A 63-residue minibinder against the UbiC transcription regulator-associated domain protein

The target is the UbiC transcription regulator-associated domain protein from Clostridium celatum.

Target sequence: MLEFKIINASETIADMLKIEKDEFIYSIHRVRYVDDIPVVIEKTYIPLNLIPGMKLADVKGSIYSYIQDKLNLKIQSAHSTVRAYKSTDLDREYLELNLDEPVLEVERVAYLDNGKVFEYSFSRHRYDKFEFKAITVI

Starting binder sequence: MRKIHFVNVFSYKGKDGKLALFIVFVLDPDNPDKVIGEFEFTRDDGVYTAEDAAELALEEAGL

Every structure and every effect on binding described here is a computed prediction; none has been tested in the laboratory.

1. The first mutant joins two substitutions in the starting design, which is the first parent. In K13→E, on the binder's first strand, the old lysine packs on the target's K129 and pairs with it backbone to backbone. In E38→K, on the third strand, the old glutamate packs on the target's Y64. Should K13→E with E38→K go into the affinity-maturation round?
Result: No; the pair is predicted to weaken binding, and the parent stays. The model gives no reliable placement for either new side chain, so the contacts cannot explain the loss. One possible reason is charge: E13 would bring a negative group near the target's E131. The two substitutions cannot be separated here.

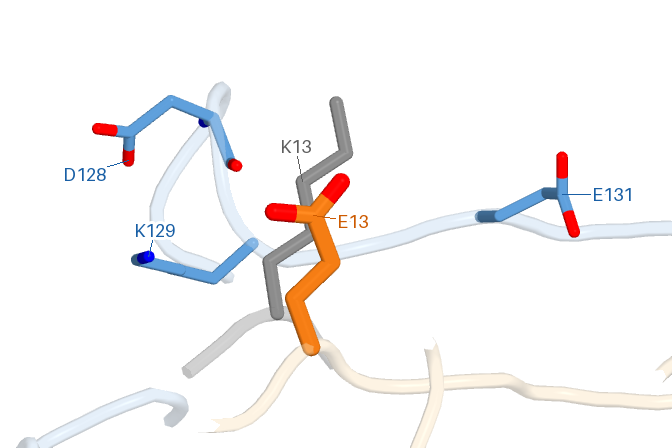
Close-up of K13→E with target residues D128, K129 and E131; the old side chain is gray, the new one orange and the target's residues blue. Throughout, dashed lines are the polar contacts of just the one model drawn; the text follows the consensus of the predictions, so the two can differ.

2. This mutant has one substitution, K15→Y, in the loop after the first strand. The parent's K15 packs on the target's D35 and also hydrogen-bonds to it through its own backbone. May I ask whether the K15→Y mutant binds the target less or more avidly than the parent?
Result: About equally avidly, by prediction, so the parent stays. Y15 keeps both contacts with the target's D35 and adds packing on the target's I37, while the binder's D33 loses its backbone pairing with the target's A78. The gain and the loss may roughly cancel.

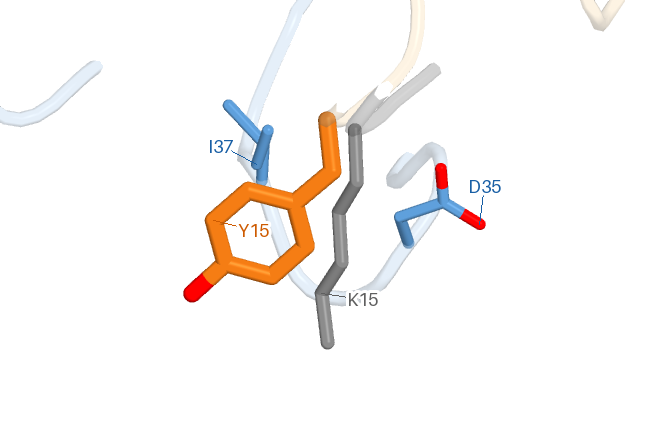
Close-up of K15→Y with target residues D35 and I37.

3. The substitution is D33→T, in the loop before the third strand. In the parent, D33 pairs backbone to backbone with the target's A78, and its side chain has no listed contact. True or false: D33→T would cost the binder some of its binding to the target.
Result: False; the mutant is predicted to gain binding, and it becomes the new parent. T33 keeps the pairing with A78 and adds packing on the target's S77, although the binder's E38 no longer packs on the target's Y64. A small, uncharged side chain probably sits more easily beside S77 than an acidic one.

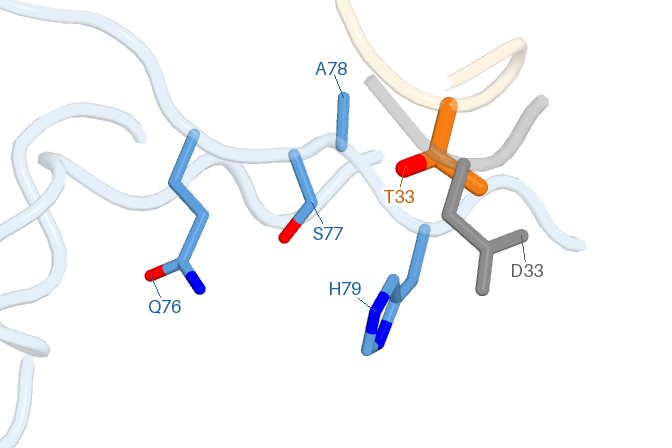
Close-up of D33→T with target residues Q76, S77, A78 and H79.

4. Two substitutions fall on the first strand: N8→D and Y12→Q. The parent's N8 packs on the target's F132. Its Y12 packs on the target's V39, V40, H125 and F130, and hydrogen-bonds to H125. Should N8→D with Y12→Q go into the affinity-maturation round?
Result: No; the pair is expected to weaken binding, and the parent stays. D8 still packs on F132. Q12 keeps the hydrogen bond to H125 and packs on V39 and F130, but it loses V40 and the packing on H125. The loss of an aromatic ring at 12 is a likely contributor, though N8→D may share the blame.

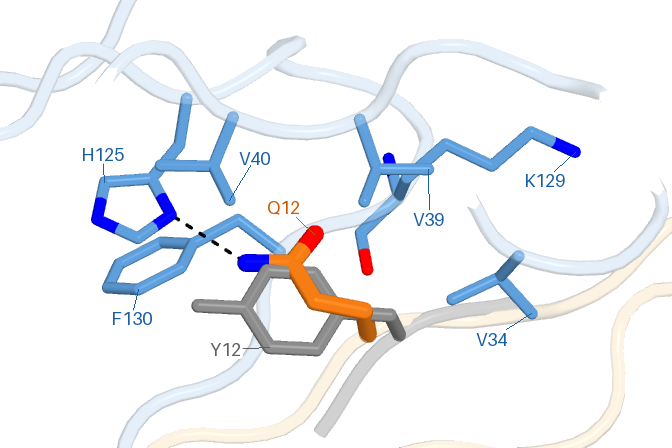
Close-up of Y12→Q with target residues V34, V39, V40, H125, K129 and F130.

5. This mutant combines H5→K, at the start of the first strand, with T33→D, which puts the original aspartate back. H5 pairs backbone to backbone with the target's V137; T33 pairs with A78 and packs on S77. May I ask whether this double mutant binds the target less or more avidly than the parent?
Result: Equally avidly, as far as the model can tell, so the parent stays with T33. Both backbone pairings survive. D33 loses the packing on S77, and the binder's L58 loses its packing on V137. The advantage of threonine at 33 therefore looks less certain, unless H5→K offsets its loss.

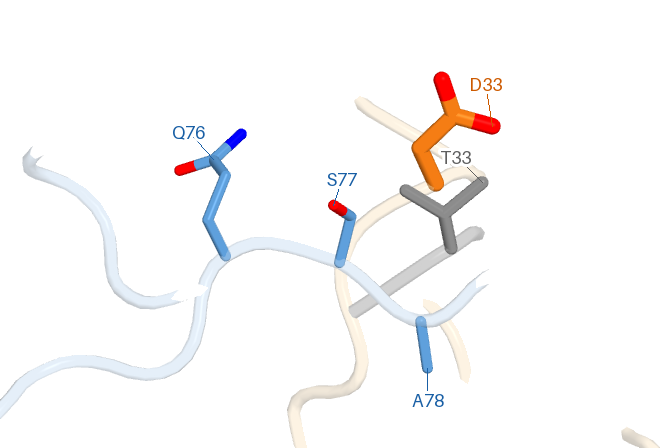
Close-up of T33→D with target residues Q76, S77 and A78.

6. Here F10→L, on the first strand, comes with N31→L, in the loop before the third strand. The parent's F10 packs on the target's H125, F130 and F132. The side chain of N31 hydrogen-bonds to the backbone of the target's Q76. True or false: F10→L with N31→L would cost the binder some of its binding to the target.
Result: True; binding is predicted to drop, and the parent stays. L10 still packs on F130 and F132 but loses H125, and L31 has only slight contact with Q76. Leucine has no polar side-chain group to replace N31's hydrogen bond, which may account for part of the loss.

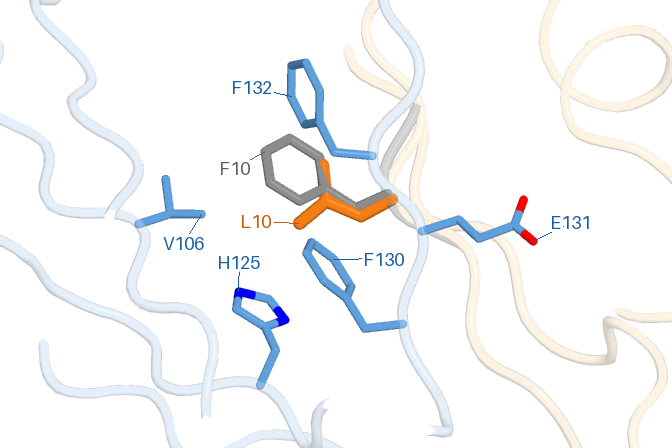
Close-up of F10→L with target residues V106, H125, F130, E131 and F132.

7. The substitutions are K3→Y, near the binder's start, and K13→R, at the end of the first strand. K3 has only marginal contact with the target's V137. K13 pairs with the target's K129 through the backbone and packs on it. Should K3→Y with K13→R go into the affinity-maturation round?
Result: Optional; predicted binding is about unchanged, and the parent stays. Y3 makes only light contact with V137 and I138. R13 keeps both contacts with K129 and adds a salt bridge with the target's E131. Arginine keeps lysine's positive charge, which fits its being tolerated.

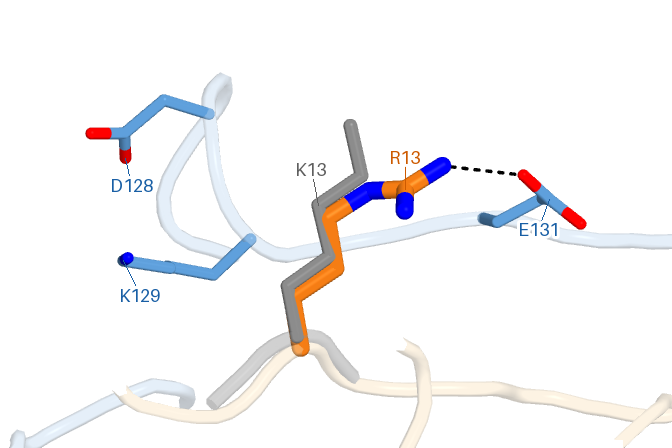
Close-up of K13→R with target residues D128, K129 and E131.

8. This mutant carries F6→Y, on the first strand, and K34→R, in the loop before the third. The parent's F6 packs on the target's T136, and its K34 packs on the target's I75 and Q76. May I ask whether this double mutant binds the target less or more avidly than the parent?
Result: More avidly, by prediction; it becomes the new parent. Y6 keeps its packing on T136. R34 exchanges its packing for a hydrogen bond to the target's Q68, while T33 loses its backbone pairing with A78. The new polar contact may help, but nothing here shows which substitution matters more.

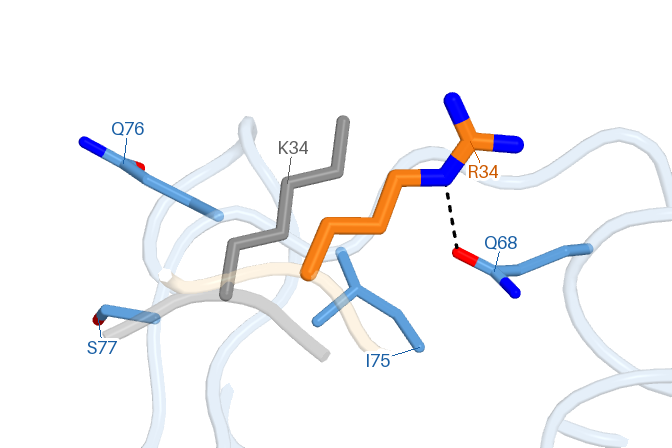
Close-up of K34→R with target residues Q68, I75, Q76 and S77.

9. Two nonpolar residues change together: L19→A, in the loop before the second strand, and A50→V, on the helix. L19 packs on the target's E131, and A50 packs on the target's K133. True or false: L19→A with A50→V would cost the binder some of its binding to the target.
Result: True; a large loss is predicted, and the parent stays. A19 has no lasting contact with the target. V50 packs on K133 and also on I135, but the neighboring binder residue E51 loses its salt bridge with K133. Alanine is probably too small to do leucine's job at 19, though the lost salt bridge may matter too.

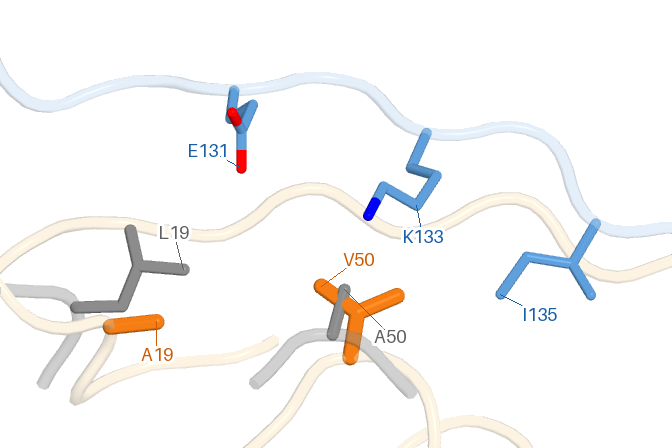
Close-up of L19→A and A50→V with target residues E131, K133 and I135.

10. Y12→W on the first strand is joined by E40→H on the third. Y12 packs on the target's V39, V40, H125 and F130 and hydrogen-bonds to H125. E40 forms a salt bridge with the target's R32. Should Y12→W with E40→H go into the affinity-maturation round?
Result: No; the pair is predicted to weaken binding, and the parent stays. W12 keeps every contact listed for Y12. H40 loses the salt bridge and only brushes the target's G61 and S62. The missing acidic partner for R32 is the likelier reason, though W12 is not cleared.

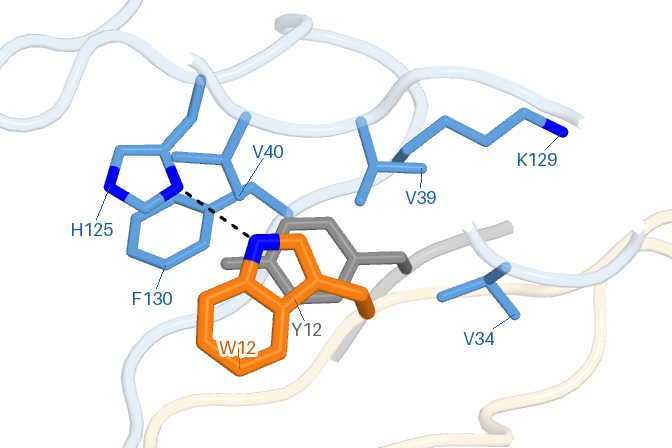
Close-up of Y12→W with target residues V34, V39, V40, H125, K129 and F130.

11. K13→R appears again, now with R2→A near the binder's start. R2 has only faint contact with the target's I138, while K13 pairs with K129 through the backbone and packs on it. May I ask whether this double mutant binds the target less or more avidly than the parent?
Result: About equally avidly, the model suggests, so the parent stays. A2 has no steady contact with the target, and little was there to lose. R13 again keeps its contacts with K129 and forms a salt bridge with the target's E131, yet this brings no visible gain.

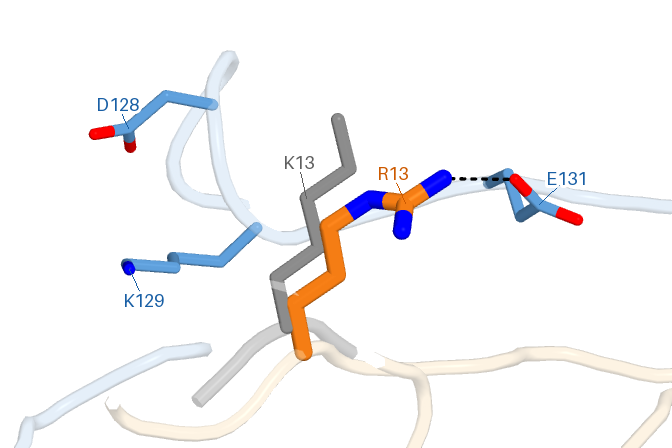
Close-up of K13→R with target residues D128, K129 and E131.

12. V9→F, on the first strand, comes with T33→L, in the loop before the third. V9 pairs backbone to backbone with the target's K133. In the current parent, the side chain of T33 hydrogen-bonds to the backbone of the target's Q76 and packs on S77. True or false: V9→F with T33→L would cost the binder some of its binding to the target.
Result: True; binding is predicted to fall sharply, and the parent stays. F9 keeps its pairing and adds packing on K133 and I135, so its own contacts do not explain the loss. L33 makes only weak contact with Q76, S77 and A78, and leucine cannot replace threonine's side-chain hydrogen bond. That may be part of the reason.

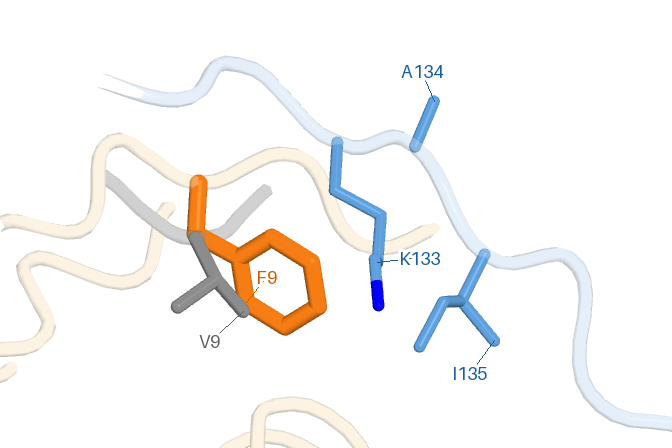
Close-up of V9→F with target residues K133, A134 and I135.

13. Methionine enters at two places: F10→M, on the first strand, and E51→M, on the helix. F10 packs on the target's H125, F130 and F132, and E51 forms a salt bridge with the target's K133. Should F10→M with E51→M go into the affinity-maturation round?
Result: No; the pair is predicted to weaken binding, and the parent stays. M10 packs on V106, F130 and F132 but not on H125. M51 has only slight contact with I135. Methionine carries no charge to pair with K133, a plausible cause, but the change at 10 may also contribute.

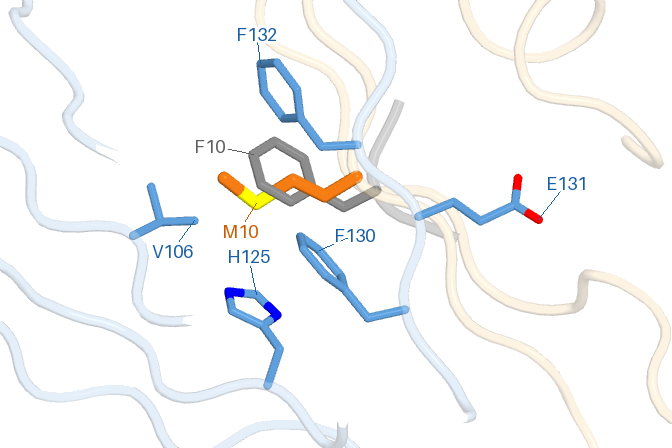
Close-up of F10→M with target residues V106, H125, F130, E131 and F132.

14. The substitutions are V9→A, on the first strand, and V35→P, in the loop leading into the third. V9 pairs with the target's K133 through the backbone. V35 packs on the target's Y64, and its backbone hydrogen-bonds to the target's Q68. May I ask whether this double mutant binds the target less or more avidly than the parent?
Result: More avidly, by prediction; it becomes the new parent. A9 keeps its backbone pairing. P35 loses the hydrogen bond to Q68 but packs on Y64, I75, S77 and A78. This wider nonpolar contact may explain the gain, although the share due to V9→A is unknown.

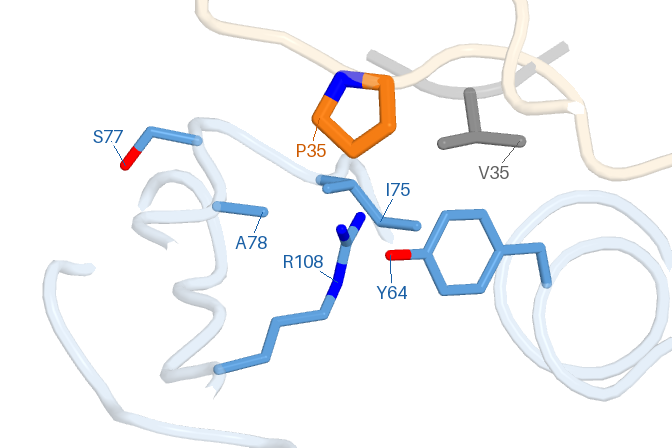
Close-up of V35→P with target residues Y64, I75, S77, A78 and R108.

15. L19→Q, in the loop before the second strand, is paired with I36→G, at the start of the third. L19 packs on the target's E131, and the backbone of I36 hydrogen-bonds to the target's Q68. True or false: L19→Q with I36→G would cost the binder some of its binding to the target.
Result: True; a large loss is predicted, and the parent stays. Q19 has only a faint contact with E131. G36 keeps its hydrogen bond and gains a backbone pairing with I75, but the neighboring R34 no longer packs on I75 and Q76. Swapping a greasy side chain for a polar one at 19 may be to blame, as may the loss of isoleucine's side chain at 36.

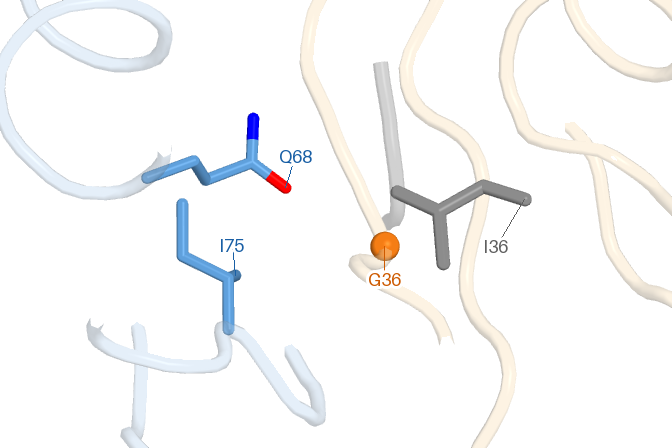
Close-up of I36→G with target residues Q68 and I75.

16. Two lysines arrive: S11→K, on the first strand, and E38→K, on the third. S11 pairs backbone to backbone with the target's E131, and E38 packs on the target's Y64. Should S11→K with E38→K go into the affinity-maturation round?
Result: No; binding is predicted to fall heavily, and the parent stays. K11 keeps the pairing and also packs on E131, and K38 still packs on Y64. The binder's L19, however, loses its packing on E131. The contacts at the two changed positions do not explain so large a loss.

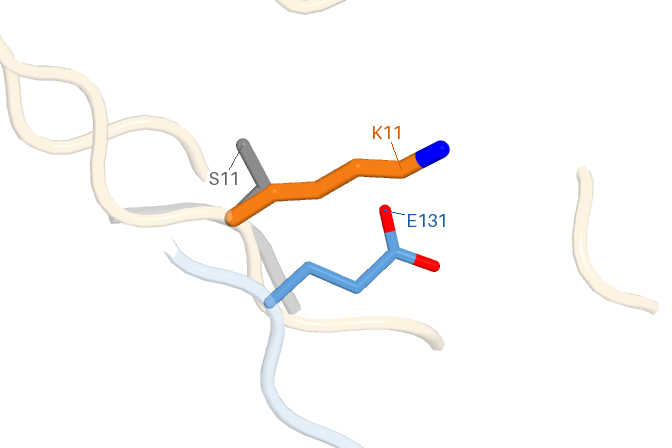
Close-up of S11→K with target residue E131.

17. A single substitution, P35→K, tests the loop leading into the third strand. The parent's P35 packs on the target's Y64, I75, S77 and A78. May I ask whether the P35→K mutant binds the target less or more avidly than the parent?
Result: Far less avidly, by prediction, so the parent stays. K35 keeps no steady contact with the target, and the helix residue A54 loses its packing on I135. With nothing else changed, the loss belongs to this substitution. A long, charged side chain is probably a poor replacement for compact, nonpolar proline here.

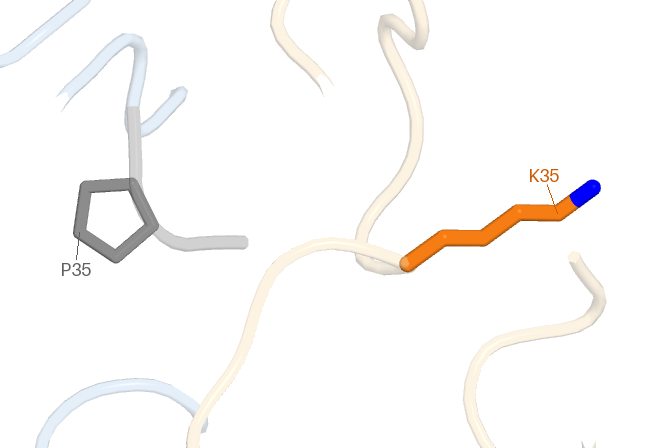
Close-up of P35→K, with the old binder laid onto the new pose; no target residue is close enough to be drawn.

18. F10→Y, on the first strand, comes with L21→A, on the second. F10 packs on the target's V106, F130 and F132, while L21 packs on the target's V34. True or false: F10→Y with L21→A would cost the binder some of its binding to the target.
Result: False; binding is predicted to hold about level, and the parent stays. Y10 keeps all three contacts and adds H125. A21 has only slight contact with V34, but the binder's R43 gains a salt bridge with the target's D35. Tyrosine keeps an aromatic ring at 10, which may be why the change is tolerated.

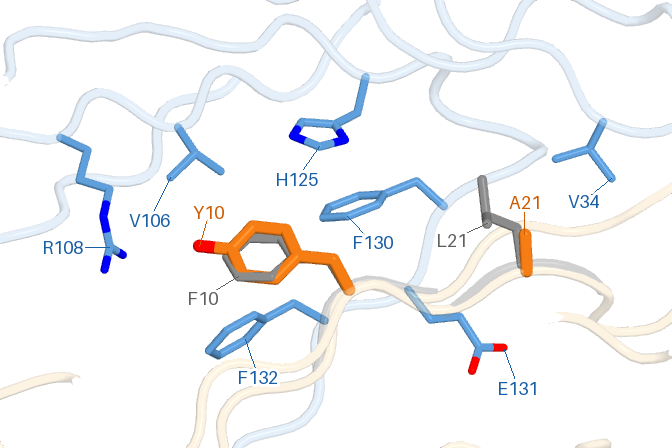
Close-up of F10→Y and L21→A with target residues V34, V106, R108, H125, F130, E131 and F132.

19. This mutant has A20→L, on the second strand, and E40→F, on the third. A20 scarcely meets the target's V34, and E40 forms a salt bridge with the target's R32. Should A20→L with E40→F go into the affinity-maturation round?
Result: No; the pair is predicted to weaken binding, and the parent stays. L20 now packs on V34, and F40 packs on S62, but the salt bridge with R32 is gone. Phenylalanine has no charge to offer R32, a likely reason for the loss.

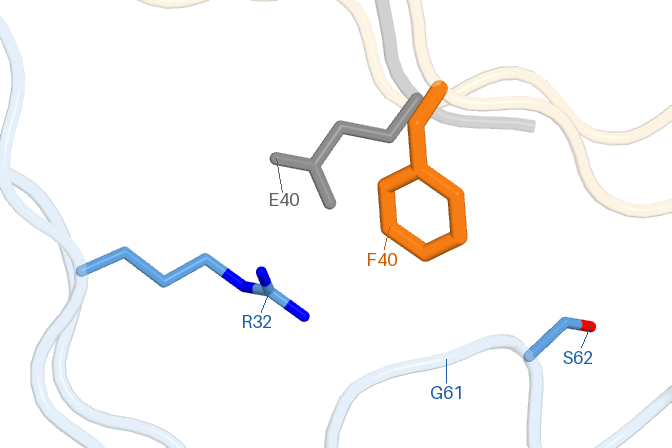
Close-up of E40→F with target residues R32, G61 and S62.

The overall best is therefore the mutant from trial 14. It differs from the starting design by F6→Y, V9→A, D33→T, K34→R and V35→P, and is predicted to bind far better than that start.

Final binder sequence: MRKIHYVNAFSYKGKDGKLALFIVFVLDPDNPTRPIGEFEFTRDDGVYTAEDAAELALEEAGL

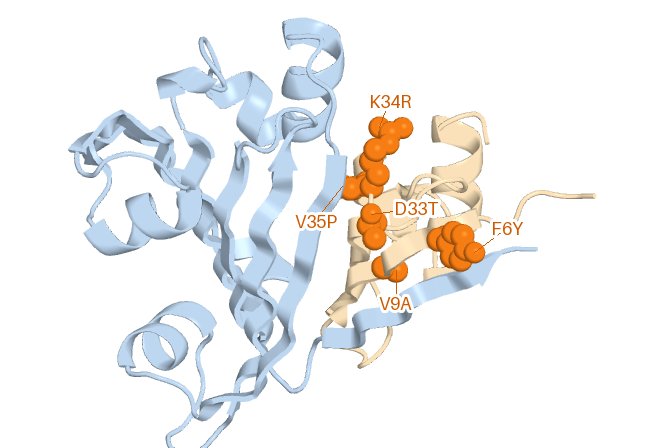
The whole final complex, with the target pale blue, the binder pale orange and the side chains that differ from the start shown as orange spheres.

What does this target want from a binder? The predictions favor a first strand that pairs, backbone to backbone, with the target's edge: binder positions 5, 7, 9, 11 and 13 meet V137, I135, K133, E131 and K129. Between them, position 10 favors an aromatic side chain against V106, F130 and F132; tyrosine is tolerated, while leucine and methionine appear only in weaker pairs. Position 12 favors tyrosine, since glutamine and tryptophan both sit in losing pairs. Position 13 accepts lysine or arginine.

Around the strand, position 19 seems to need leucine's nonpolar bulk over E131, because alanine and glutamine each accompany large losses. Acids suit position 40, facing R32, and position 51, facing K133. In the loop, proline at 35 has the clearest support: lysine there, tested alone, is predicted to be very costly. Threonine at 33 and arginine at 34 belong to the best design, but their separate value is less certain.

What is best avoided is removing the acids that face R32 and K133, shrinking or polarizing position 19, and putting a long charged side chain at 35. Lysine at 38 also calls for caution, as both pairs containing it lose. Most of these lessons come from paired substitutions, so they are leanings rather than rules.